# Reading a nanobody interface, mutant by mutant

The target is a plasmid stabilization system protein, a small chain folded into helices and strands. The site of interest spreads across two of its helices and onto the neighboring strands, and it mixes hydrophobic side chains with charged ones.

Target sequence: MKVFLSELAETKLLKLCEYLSENWNLKTRDKFITKLTEKIKQISIEPNSCQKSSEFDNLYKCVVTKQTSFFYRIKEEKKEIEIITIFDTRQHPEKLKKDID

The binder is a nanobody of 121 residues, a single antibody domain whose framework carries the loops CDR1, CDR2 and CDR3.

Starting sequence: QVQLVESGGALVQPGGSLRLSCAASGFTIDDYLMRWYRQAPGKEREWVAGIIKIPDLESYEDSVEGRFTISRDDARNTVYLQMNSLKPEDTAVYYCAAGNLRGPRGSPEYWGQGTQVTVSS

Modelled complex:
């Protein structure tokens, strides 16, 4: 099943990569990208393999690192997956609601 | 010097097709988020599509999904936007942009000069 990013998810990815480079190092950023790539490949093959959200309808949460998850929806009609946002668990939970809605 | 040069804009009839190109020089597109934006007269610039090599992903604005396809040719260091089933509301200047996914803090976003697409009967 083909996986797409929303505009928000693209922007979050770019900003997160900048944050990791600035506050940690390039190796940490590269490890995050590797883990993200592995998780995206996983859901492309098994779309229901990540945890279904109990808080938001028709939403799945995929943990990438202890600090970072992404959220996606399955568009069954088109046989597509859309990654809605990438969320850093160190941010306020209320920011997640704004990304989803 | 870093440069993005868009080409392929033209006048086409509704329902027609065009392929836009964005040739990059001074950097390799491998580690960049490559995006297309468009701006119609008197309107704000709007996002159209994006592509990333690692992870290998595409993204599309809702109104163009299914009609437009973003792609890349790493050997030519070029990104394309294939536009099918063109409508008058697709009329705009189309811009290519690049954001560095592996660059240091404050890496600039690069922009091309744009190419005009006009859809009119």
């Amino acid at each position: 099943m083909k996986v797409f990013l929303s505009e928000l998810a693209e922007t979050k990815l770019l900003k997160l990569c900048e944050y990791l480079s600035e506050n940690w190092n390039l190796k940490t950023r590269d490890k995050f990208i590797t883990k993200l790539t592995e998780k995206i490949k996983q859901i492309s093959i098994e779309p229901n393999s990540c945890q279904k959200s109990s808080e938001f309808d028709n939403l799945y949460k995929c943990v990438v690192t202890k600090q970072t998850s992404f959220f996606y929806r399955i568009k069954e009609e088109k046989k597509e997956i859309e990654i809605i946002t990438i969320f850093d668990t160190r941010q306020h939970p209320e920011k997640l609601k704004k990304d989803i809605d | 010097q870093v440069q993005l040069v868009e080409s392929g804009g033209a006048l086409v009839q509704p329902g027609g097709s065009l392929r836009l190109s964005c040739a990059a020089s001074g950097f390799t597109i491998d580690d960049y988020l490559m995006r297309w934006y468009r701006q119609a007269p008197g309107k704000e610039r709007e996002w159209v599509a994006g592509i990333i090599k690692i992870p290998d992903l595409e993204s599309y604005e809702d109104s163009v999904e299914g009609r437009f396809t973003i792609s890349r040719d790493d050997a030519r260091n070029t990104v394309y936007l294939q536009m099918n089933s063109l409508k008058p509301e697709d009329t705009a200047v189309y811009y290519c942009a690049a954001g560095n996914l592996r660059g240091p803090r404050g890496s600039p976003e690069y922009w091309g000069q744009g190419t005009q697409v006009t859809v009119s009967s």

Every structure and binding outcome here is a prediction, with no affinity measurement behind it. Residues are numbered sequentially along each chain, without an antibody numbering scheme. Each mutant is made from, and compared with, the best design so far, called the parent.

## CDR2 and the target's first helix

The first mutation, I52Y, is evaluated for its effect on binding, and the prediction is strongly unfavorable. In the parent, I52 of CDR2 just grazes the target's L5 and L13. With tyrosine there, the binder has no reliable placement on the target. Light contact need not mean spare room, and the long, rigid ring may simply not fit.

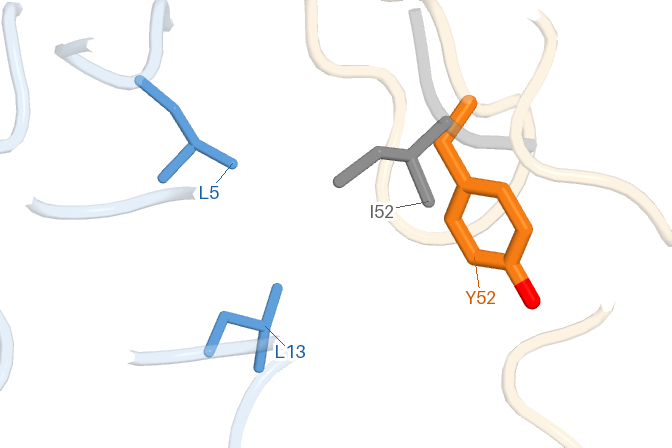
I52Y beside target L5 and L13, with the old side chain in gray, the new one in orange and target residues in blue. Each close-up shows one of several predicted models, with close polar atoms joined by dashes; the text follows the consensus of the predictions, so the two can differ.

If the binder takes on G50N and R102E together, its engagement with the target is expected to be severely impaired. G50 in CDR2 lies lightly against target E10. R102 in CDR3 forms a salt bridge with target D30 and a backbone hydrogen bond with target R29. The mutant finds no convincing pose. Glutamate could repel D30 and asparagine could crowd E10, but the pair does not reveal which matters more.

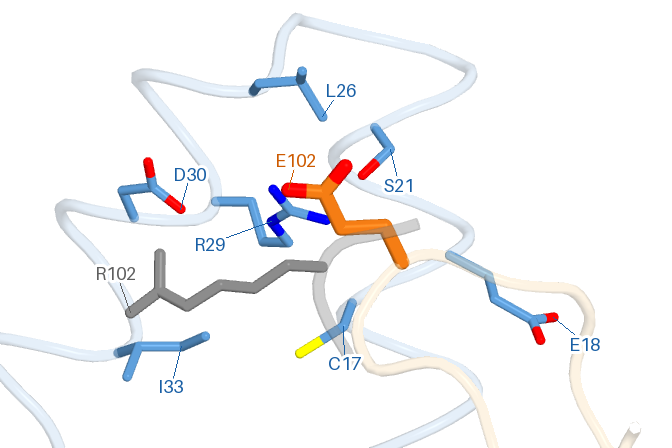
R102E laid onto the parent's pose, with nearby target residues including R29, D30 and I33.

Relative to the parent, G50I alone makes the nanobody a far poorer predicted binder. The glycine's slight contact with target E10 gives way to a complex that cannot be modelled with confidence. Both replacements at position 50 add a side chain where there was none, which suggests that the space beside E10 needs to stay open.

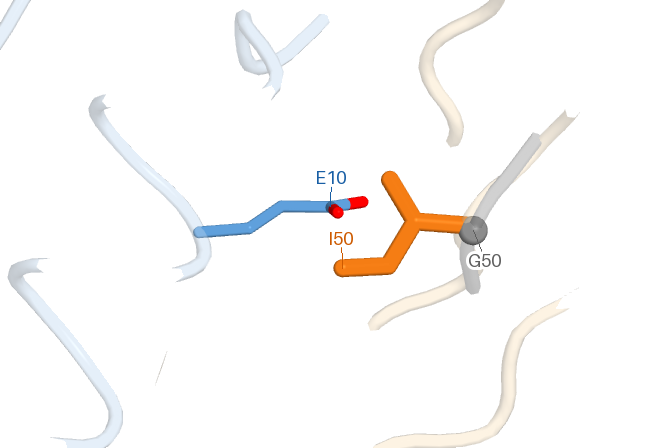
G50I laid onto the parent's pose, next to target E10.

The computed ranking places S59L with S107R far below the parent. S59 in CDR2 rests against target L5 and E10 and hydrogen bonds to E10, while S107 in CDR3 only brushes target E18. No dependable pose emerges for the mutant. Leucine removes a hydroxyl and brings hydrophobic bulk next to a carboxylate, a plausible cost, although the new arginine may contribute too.

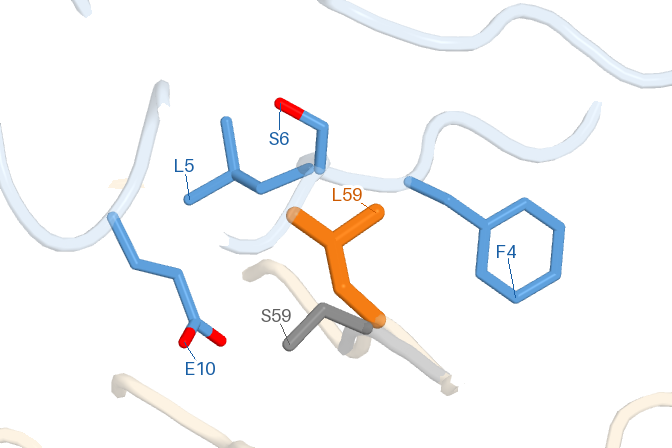
S59L laid onto the parent's pose, among target F4, L5, S6 and E10.

## The hydrophobic surface along the helices

For G99N in CDR3, the predicted effect on binding is unfavorable. The glycine hardly reaches target L14, whereas asparagine packs against it. Elsewhere, binder I54 gains contact with target T37 and binder P55 with target K41, but binder S59 stops packing against target E10. The added contacts do not pay off, perhaps because a polar amide is a poor partner for leucine. The starting design remains the parent.

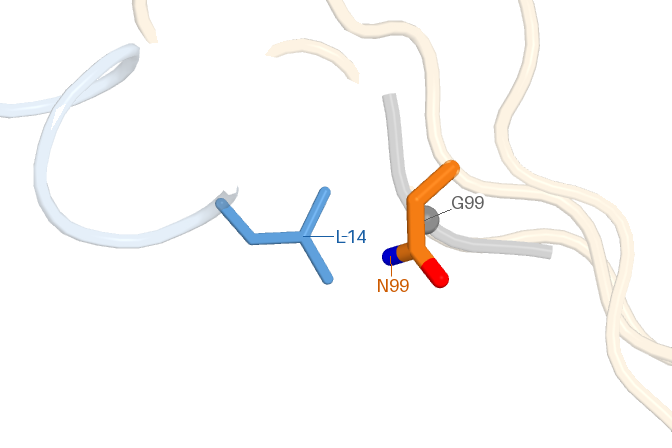
G99N beside target L14.

With I54V and P55F in CDR2, the binder's predicted engagement is greatly enhanced. The parent's I54 only skims target I33 and T37, and its P55 lies against target T37 and I40. In the mutant, V54 settles onto I33, and F55 keeps the proline's partners while also reaching target L13, I33 and L36.

These target residues form a largely hydrophobic patch spanning both helices, and a phenyl ring can cover much more of it than proline can. That is an appealing explanation, though the mutations arrive together and neither can claim the gain alone. The nearby strand contacts also rearrange. Binder E58 loses its salt bridge to target K2, its packing on F4 and its backbone hydrogen bond with L5. Binder S59 now bonds to the L5 backbone, and both it and binder E65 pack against F4. This double mutant becomes the parent.

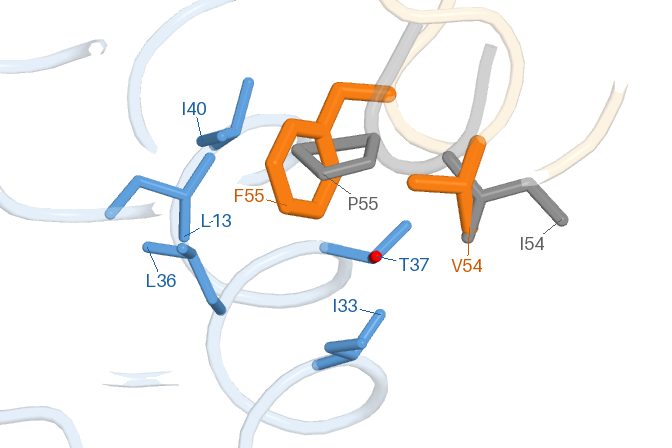
P55F and I54V with target L13, I33, L36, T37 and I40.

Compared with this new parent, I52K gives a much poorer binder in the prediction. The isoleucine's faint contacts are still with target L5 and L13, and the lysine mutant has no trustworthy pose. Placing a charge beside two leucines probably strips it of water without offering a partner. Taken with I52Y, this suggests that position 52 suits a compact, nonpolar side chain.

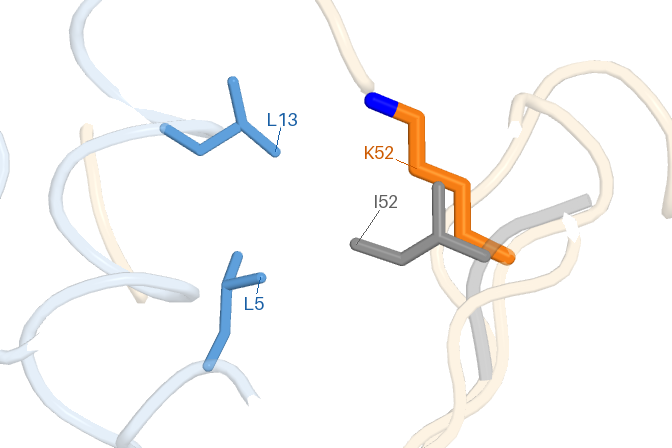
I52K laid onto the parent's pose, near target L5 and L13.

Modelling G99V against the target puts it far below the parent. Valine, like glycine, makes only glancing contact with target L14. Binder E58 recovers its contacts with target K2, F4 and L5, but binder R35 loses its packing against target E10 and its hydrogen bond to T11, and binder S59 comes off target F4. Since both a polar and a nonpolar replacement fare worse, position 99 may depend on glycine's small size or backbone freedom.

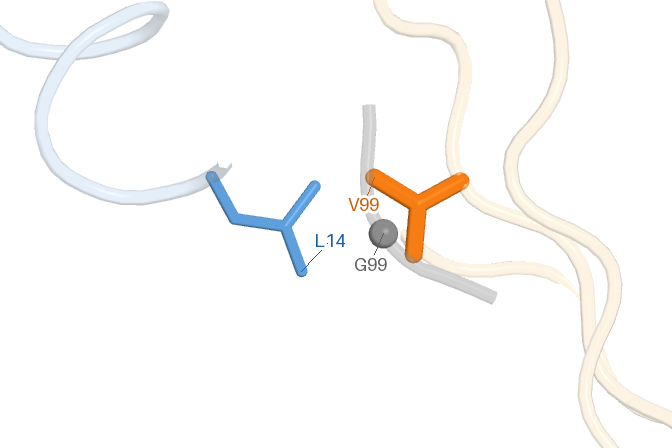
G99V beside target L14.

## CDR3 and its neighboring loops

S107T is assessed for its effect on binding, and the computed call is favorable. Neither the serine in this parent nor the new threonine holds a steady contact with the target. The changes elsewhere are losses: the hydrogen bond from binder R35 to target T11, the packing of binder L57 on target V3, and the salt bridge from binder R102 to target D30. The contacts do not explain the improvement. S107T is carried forward with I54V and P55F.

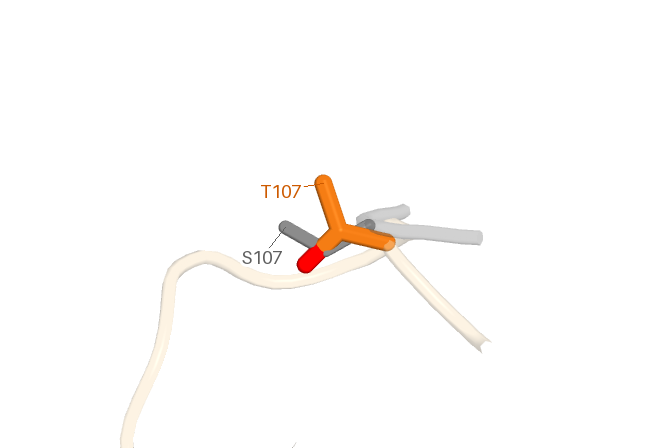
S107T, with no target residue close enough to be drawn.

Should the binder acquire R35N and G99N, its modelled engagement is badly impaired. R35 in CDR1 lies against target E10 and forms a salt bridge with it, while G99 sits at the edge of target L14. The mutant cannot be placed with any certainty. Asparagine has neither arginine's charge nor its reach, and G99N has already cost an earlier parent some ground, so both may contribute.

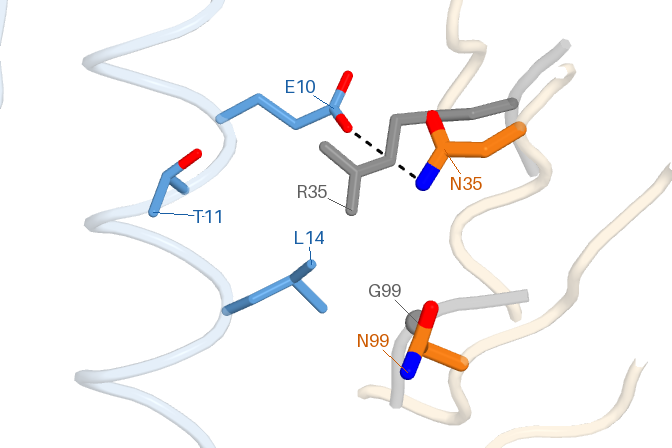
R35N and G99N with target E10, T11 and L14.

Relative to the parent, V54I with L101M yields a much weaker predicted binder. V54 packs against target I33. L101 in CDR3 nestles against target L13 and L14, and its backbone hydrogen bonds to target R29. No clear pose survives the pair. Both swaps look mild, but one restores a slightly larger side chain and the other trades a branched shape for a longer, more flexible one. Either could disturb a close fit.

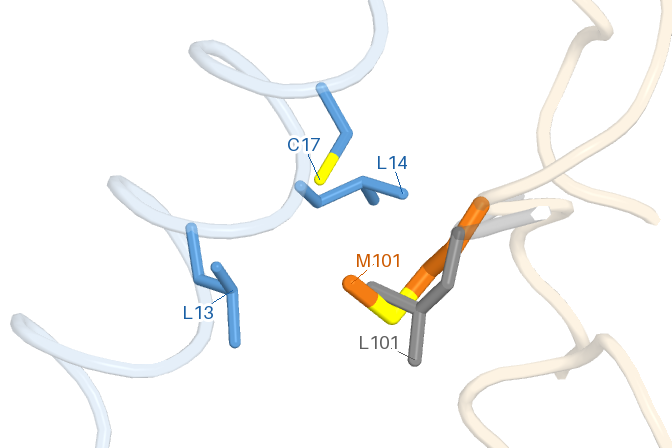
L101M with target L13, L14 and C17.

The prediction ranks F55P with L101M far beneath the parent. The pair removes the ring that spans target L13, I33, L36, T37 and I40, and alters the binder leucine that shares L13 with it. The resulting complex is too uncertain to read. Losing hydrophobic coverage is a reasonable explanation, but with L101M present, the cost of returning to proline is not isolated.

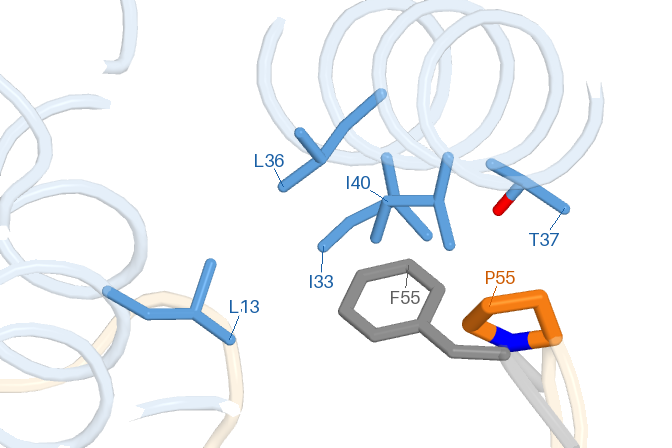
F55P laid onto the parent's pose, with target L13, I33, L36, T37 and I40.

When L101M is evaluated alongside P104G, the predicted effect on binding is strongly unfavorable. P104 in CDR3 has no lasting target contact, but proline restricts a backbone and glycine loosens it, which could unsettle the loop that holds L101 against target L13 and L14. Again there is no reliable pose. Methionine is the common thread in these three mutants, making it a suspect, though none tests it alone.

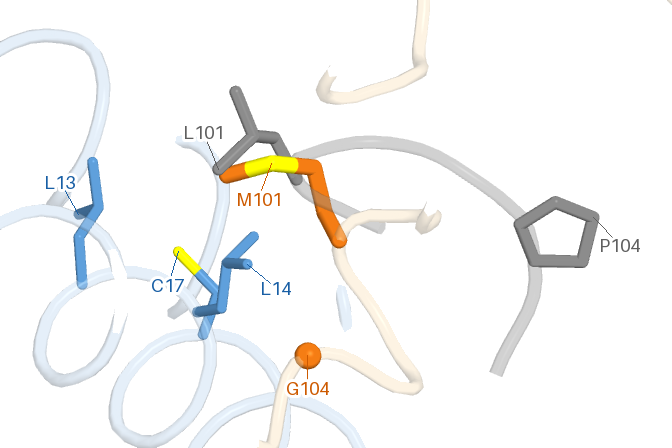
L101M and P104G with target L13, L14 and C17.

## The strand edge and the rim of the site

If the binder takes on L57M and S59V, its hold on the target is expected to suffer greatly. In CDR2, L57 packs against target L5 and I40, while S59 lies against target F4 and L5 and hydrogen bonds to the L5 backbone. The mutant has no well-defined placement. Valine, like the leucine tried earlier, lacks serine's hydroxyl, so both results fit a need for a small polar residue at 59. Each comes with a second mutation, however, which leaves that reading tentative.

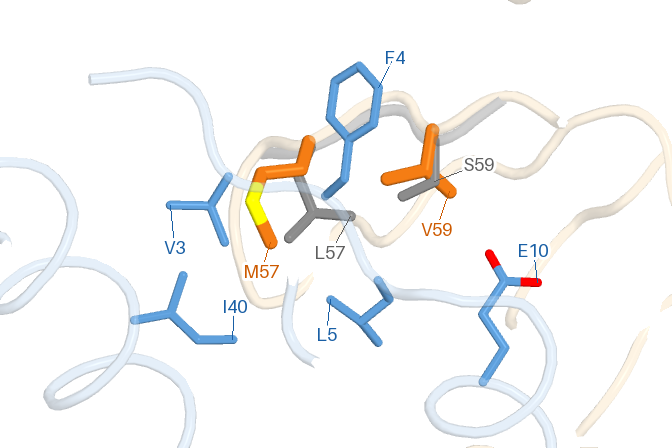
L57M and S59V laid onto the parent's pose, with target V3, F4, L5, E10 and I40.

Next to the parent, the mutant carrying E58L and G106L is computed to be a far poorer binder. E58 in CDR2 now only brushes target V3 and F4, and G106 in CDR3 makes a backbone hydrogen bond to target E22. With both leucines, no credible pose is found. A side chain at 106 might disfavor the loop shape behind that bond, and losing the charge at 58 may matter too.

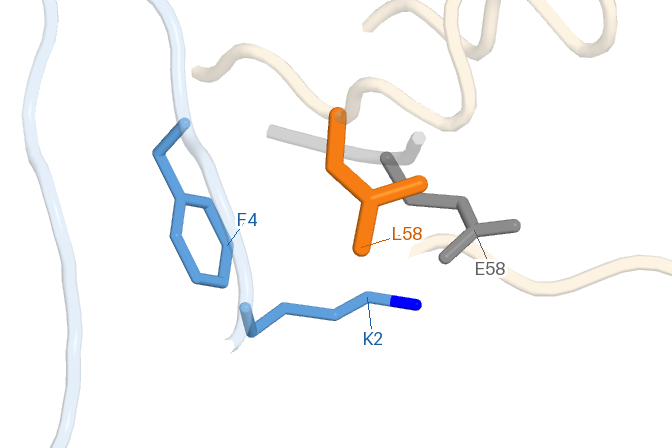
E58L near target K2 and F4.

Modelled against the target, L33F with R105N lands far below the parent. L33 in CDR1 packs against target E10 and L14, whereas phenylalanine keeps only L14. R105 in CDR3 lies along target S21 and E22 and hydrogen bonds to the S21 backbone, whereas asparagine touches target E18 instead.

The binder also shifts on the target. Its L57 regains target V3, and its E58 regains bonds to target K2 and L5. Meanwhile, target E10 loses packing from binder R35, along with both packing and a hydrogen bond from the binder's framework residue W47. This thinning of contacts around E10 may explain the drop, though either mutation could drive the shift.

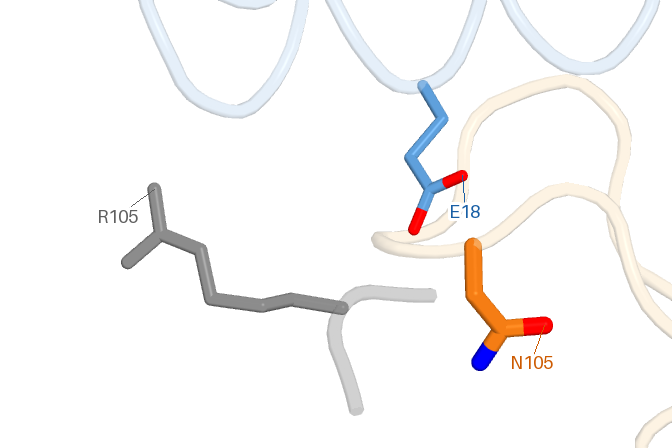
R105N beside target E18, with the parent laid onto the mutant's pose.

## Around the target's R29 and E10

R102F is evaluated on its own, and the call on predicted binding is strongly unfavorable. In this parent, R102 packs against target I33 and makes a backbone hydrogen bond to target R29. Phenylalanine could in principle do both, yet the mutant lacks a dependable pose. Like the earlier glutamate, it removes a positive charge near target D30. That salt bridge is already absent in the parent, though, so arginine's length and flexibility may matter as much as its charge.

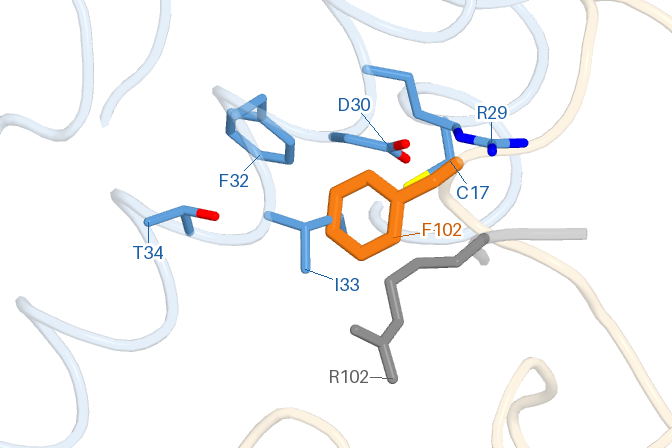
R102F laid onto the parent's pose, with nearby target residues including R29, D30 and I33.

With R35N alone, the binder's engagement is predicted to be sharply impaired. The parent's arginine packs against target E10 and pairs with its charge, and the asparagine mutant cannot be positioned reliably. This mutation is therefore enough to cause a large drop without G99N, most likely because a short, neutral amide cannot replace the salt bridge.

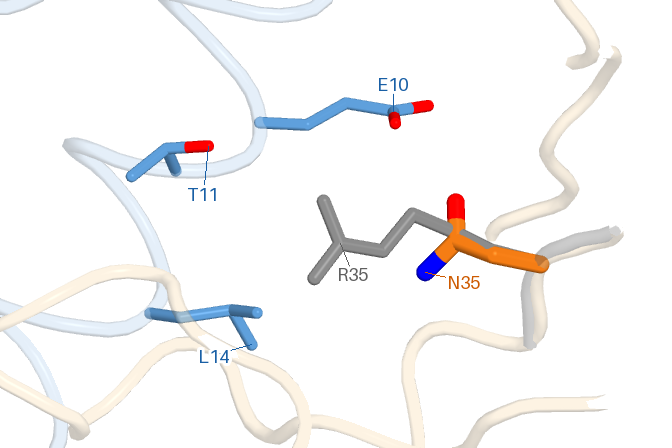
R35N laid onto the parent's pose, with target E10, T11 and L14.

Relative to the parent, L33H makes the nanobody a much poorer predicted binder. Leucine fits against target E10 and L14, while histidine leaves the complex without a settled pose. Histidine is more polar and, like the phenylalanine tried here, has a flat, rigid ring. The position appears to prefer an aliphatic side chain of leucine's size.

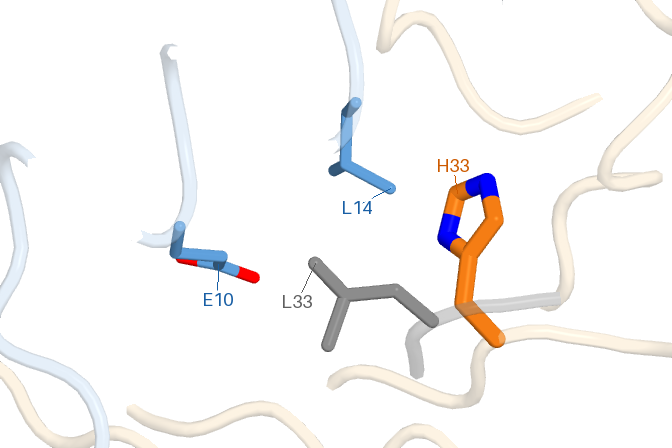
L33H beside target E10 and L14.

## The whole interface

The best design overall carries I54V, P55F and S107T, and its predicted binding ranks far above that of the start. Its interface is modelled with confidence.

Final sequence: QVQLVESGGALVQPGGSLRLSCAASGFTIDDYLMRWYRQAPGKEREWVAGIIKVFDLESYEDSVEGRFTISRDDARNTVYLQMNSLKPEDTAVYYCAAGNLRGPRGTPEYWGQGTQVTVSS

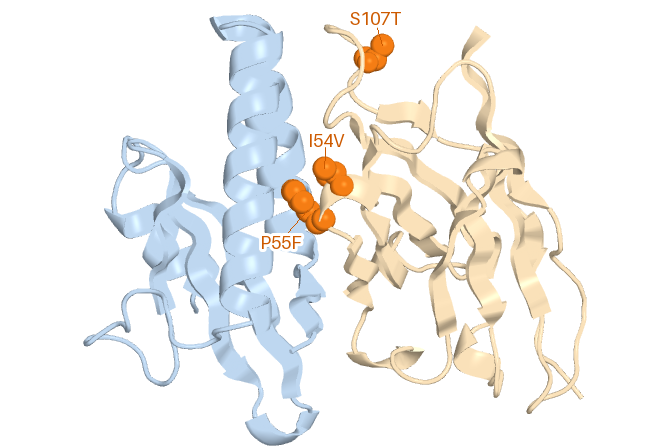
The final complex, with the target in pale blue, the binder in pale orange and the side chains that differ from the start as orange spheres.

The predictions favor a binder that covers the hydrophobic surface between the target's helices. The best arrangement pairs an aromatic F55, reaching target L13, I33, L36, T37 and I40, with a small V54 against I33. Binder leucines extend that coverage, with L57 on target L5 and I40, L101 on L13 and L14, and L33 on E10 and L14.

They also favor specific polar partners. Target E10 is best met by a long, positive side chain at binder position 35, supported by the hydrogen bond from framework W47. At the strand edge, binder S59 offers a small hydroxyl to the target's L5 backbone, while framework Y60 and E65 pack against target F4 and E65 pairs with target K78. CDR3 does best with arginines at 102 and 105, backbone hydrogen bonds to target R29 and E22, and threonine at 107, although the contacts give no reason for that last preference.

The changes to avoid, on the evidence of single mutations, are added bulk at the binder's G50 or G99, a large ring or a charge at I52, histidine at L33, phenylalanine at R102, and a short neutral residue at R35. Methionine at 101 and nonpolar replacements for S59 look risky too, though they appear only in pairs. Even where a binder residue hardly touches this target, as at 50, 52 and 99, the predictions favor keeping it compact.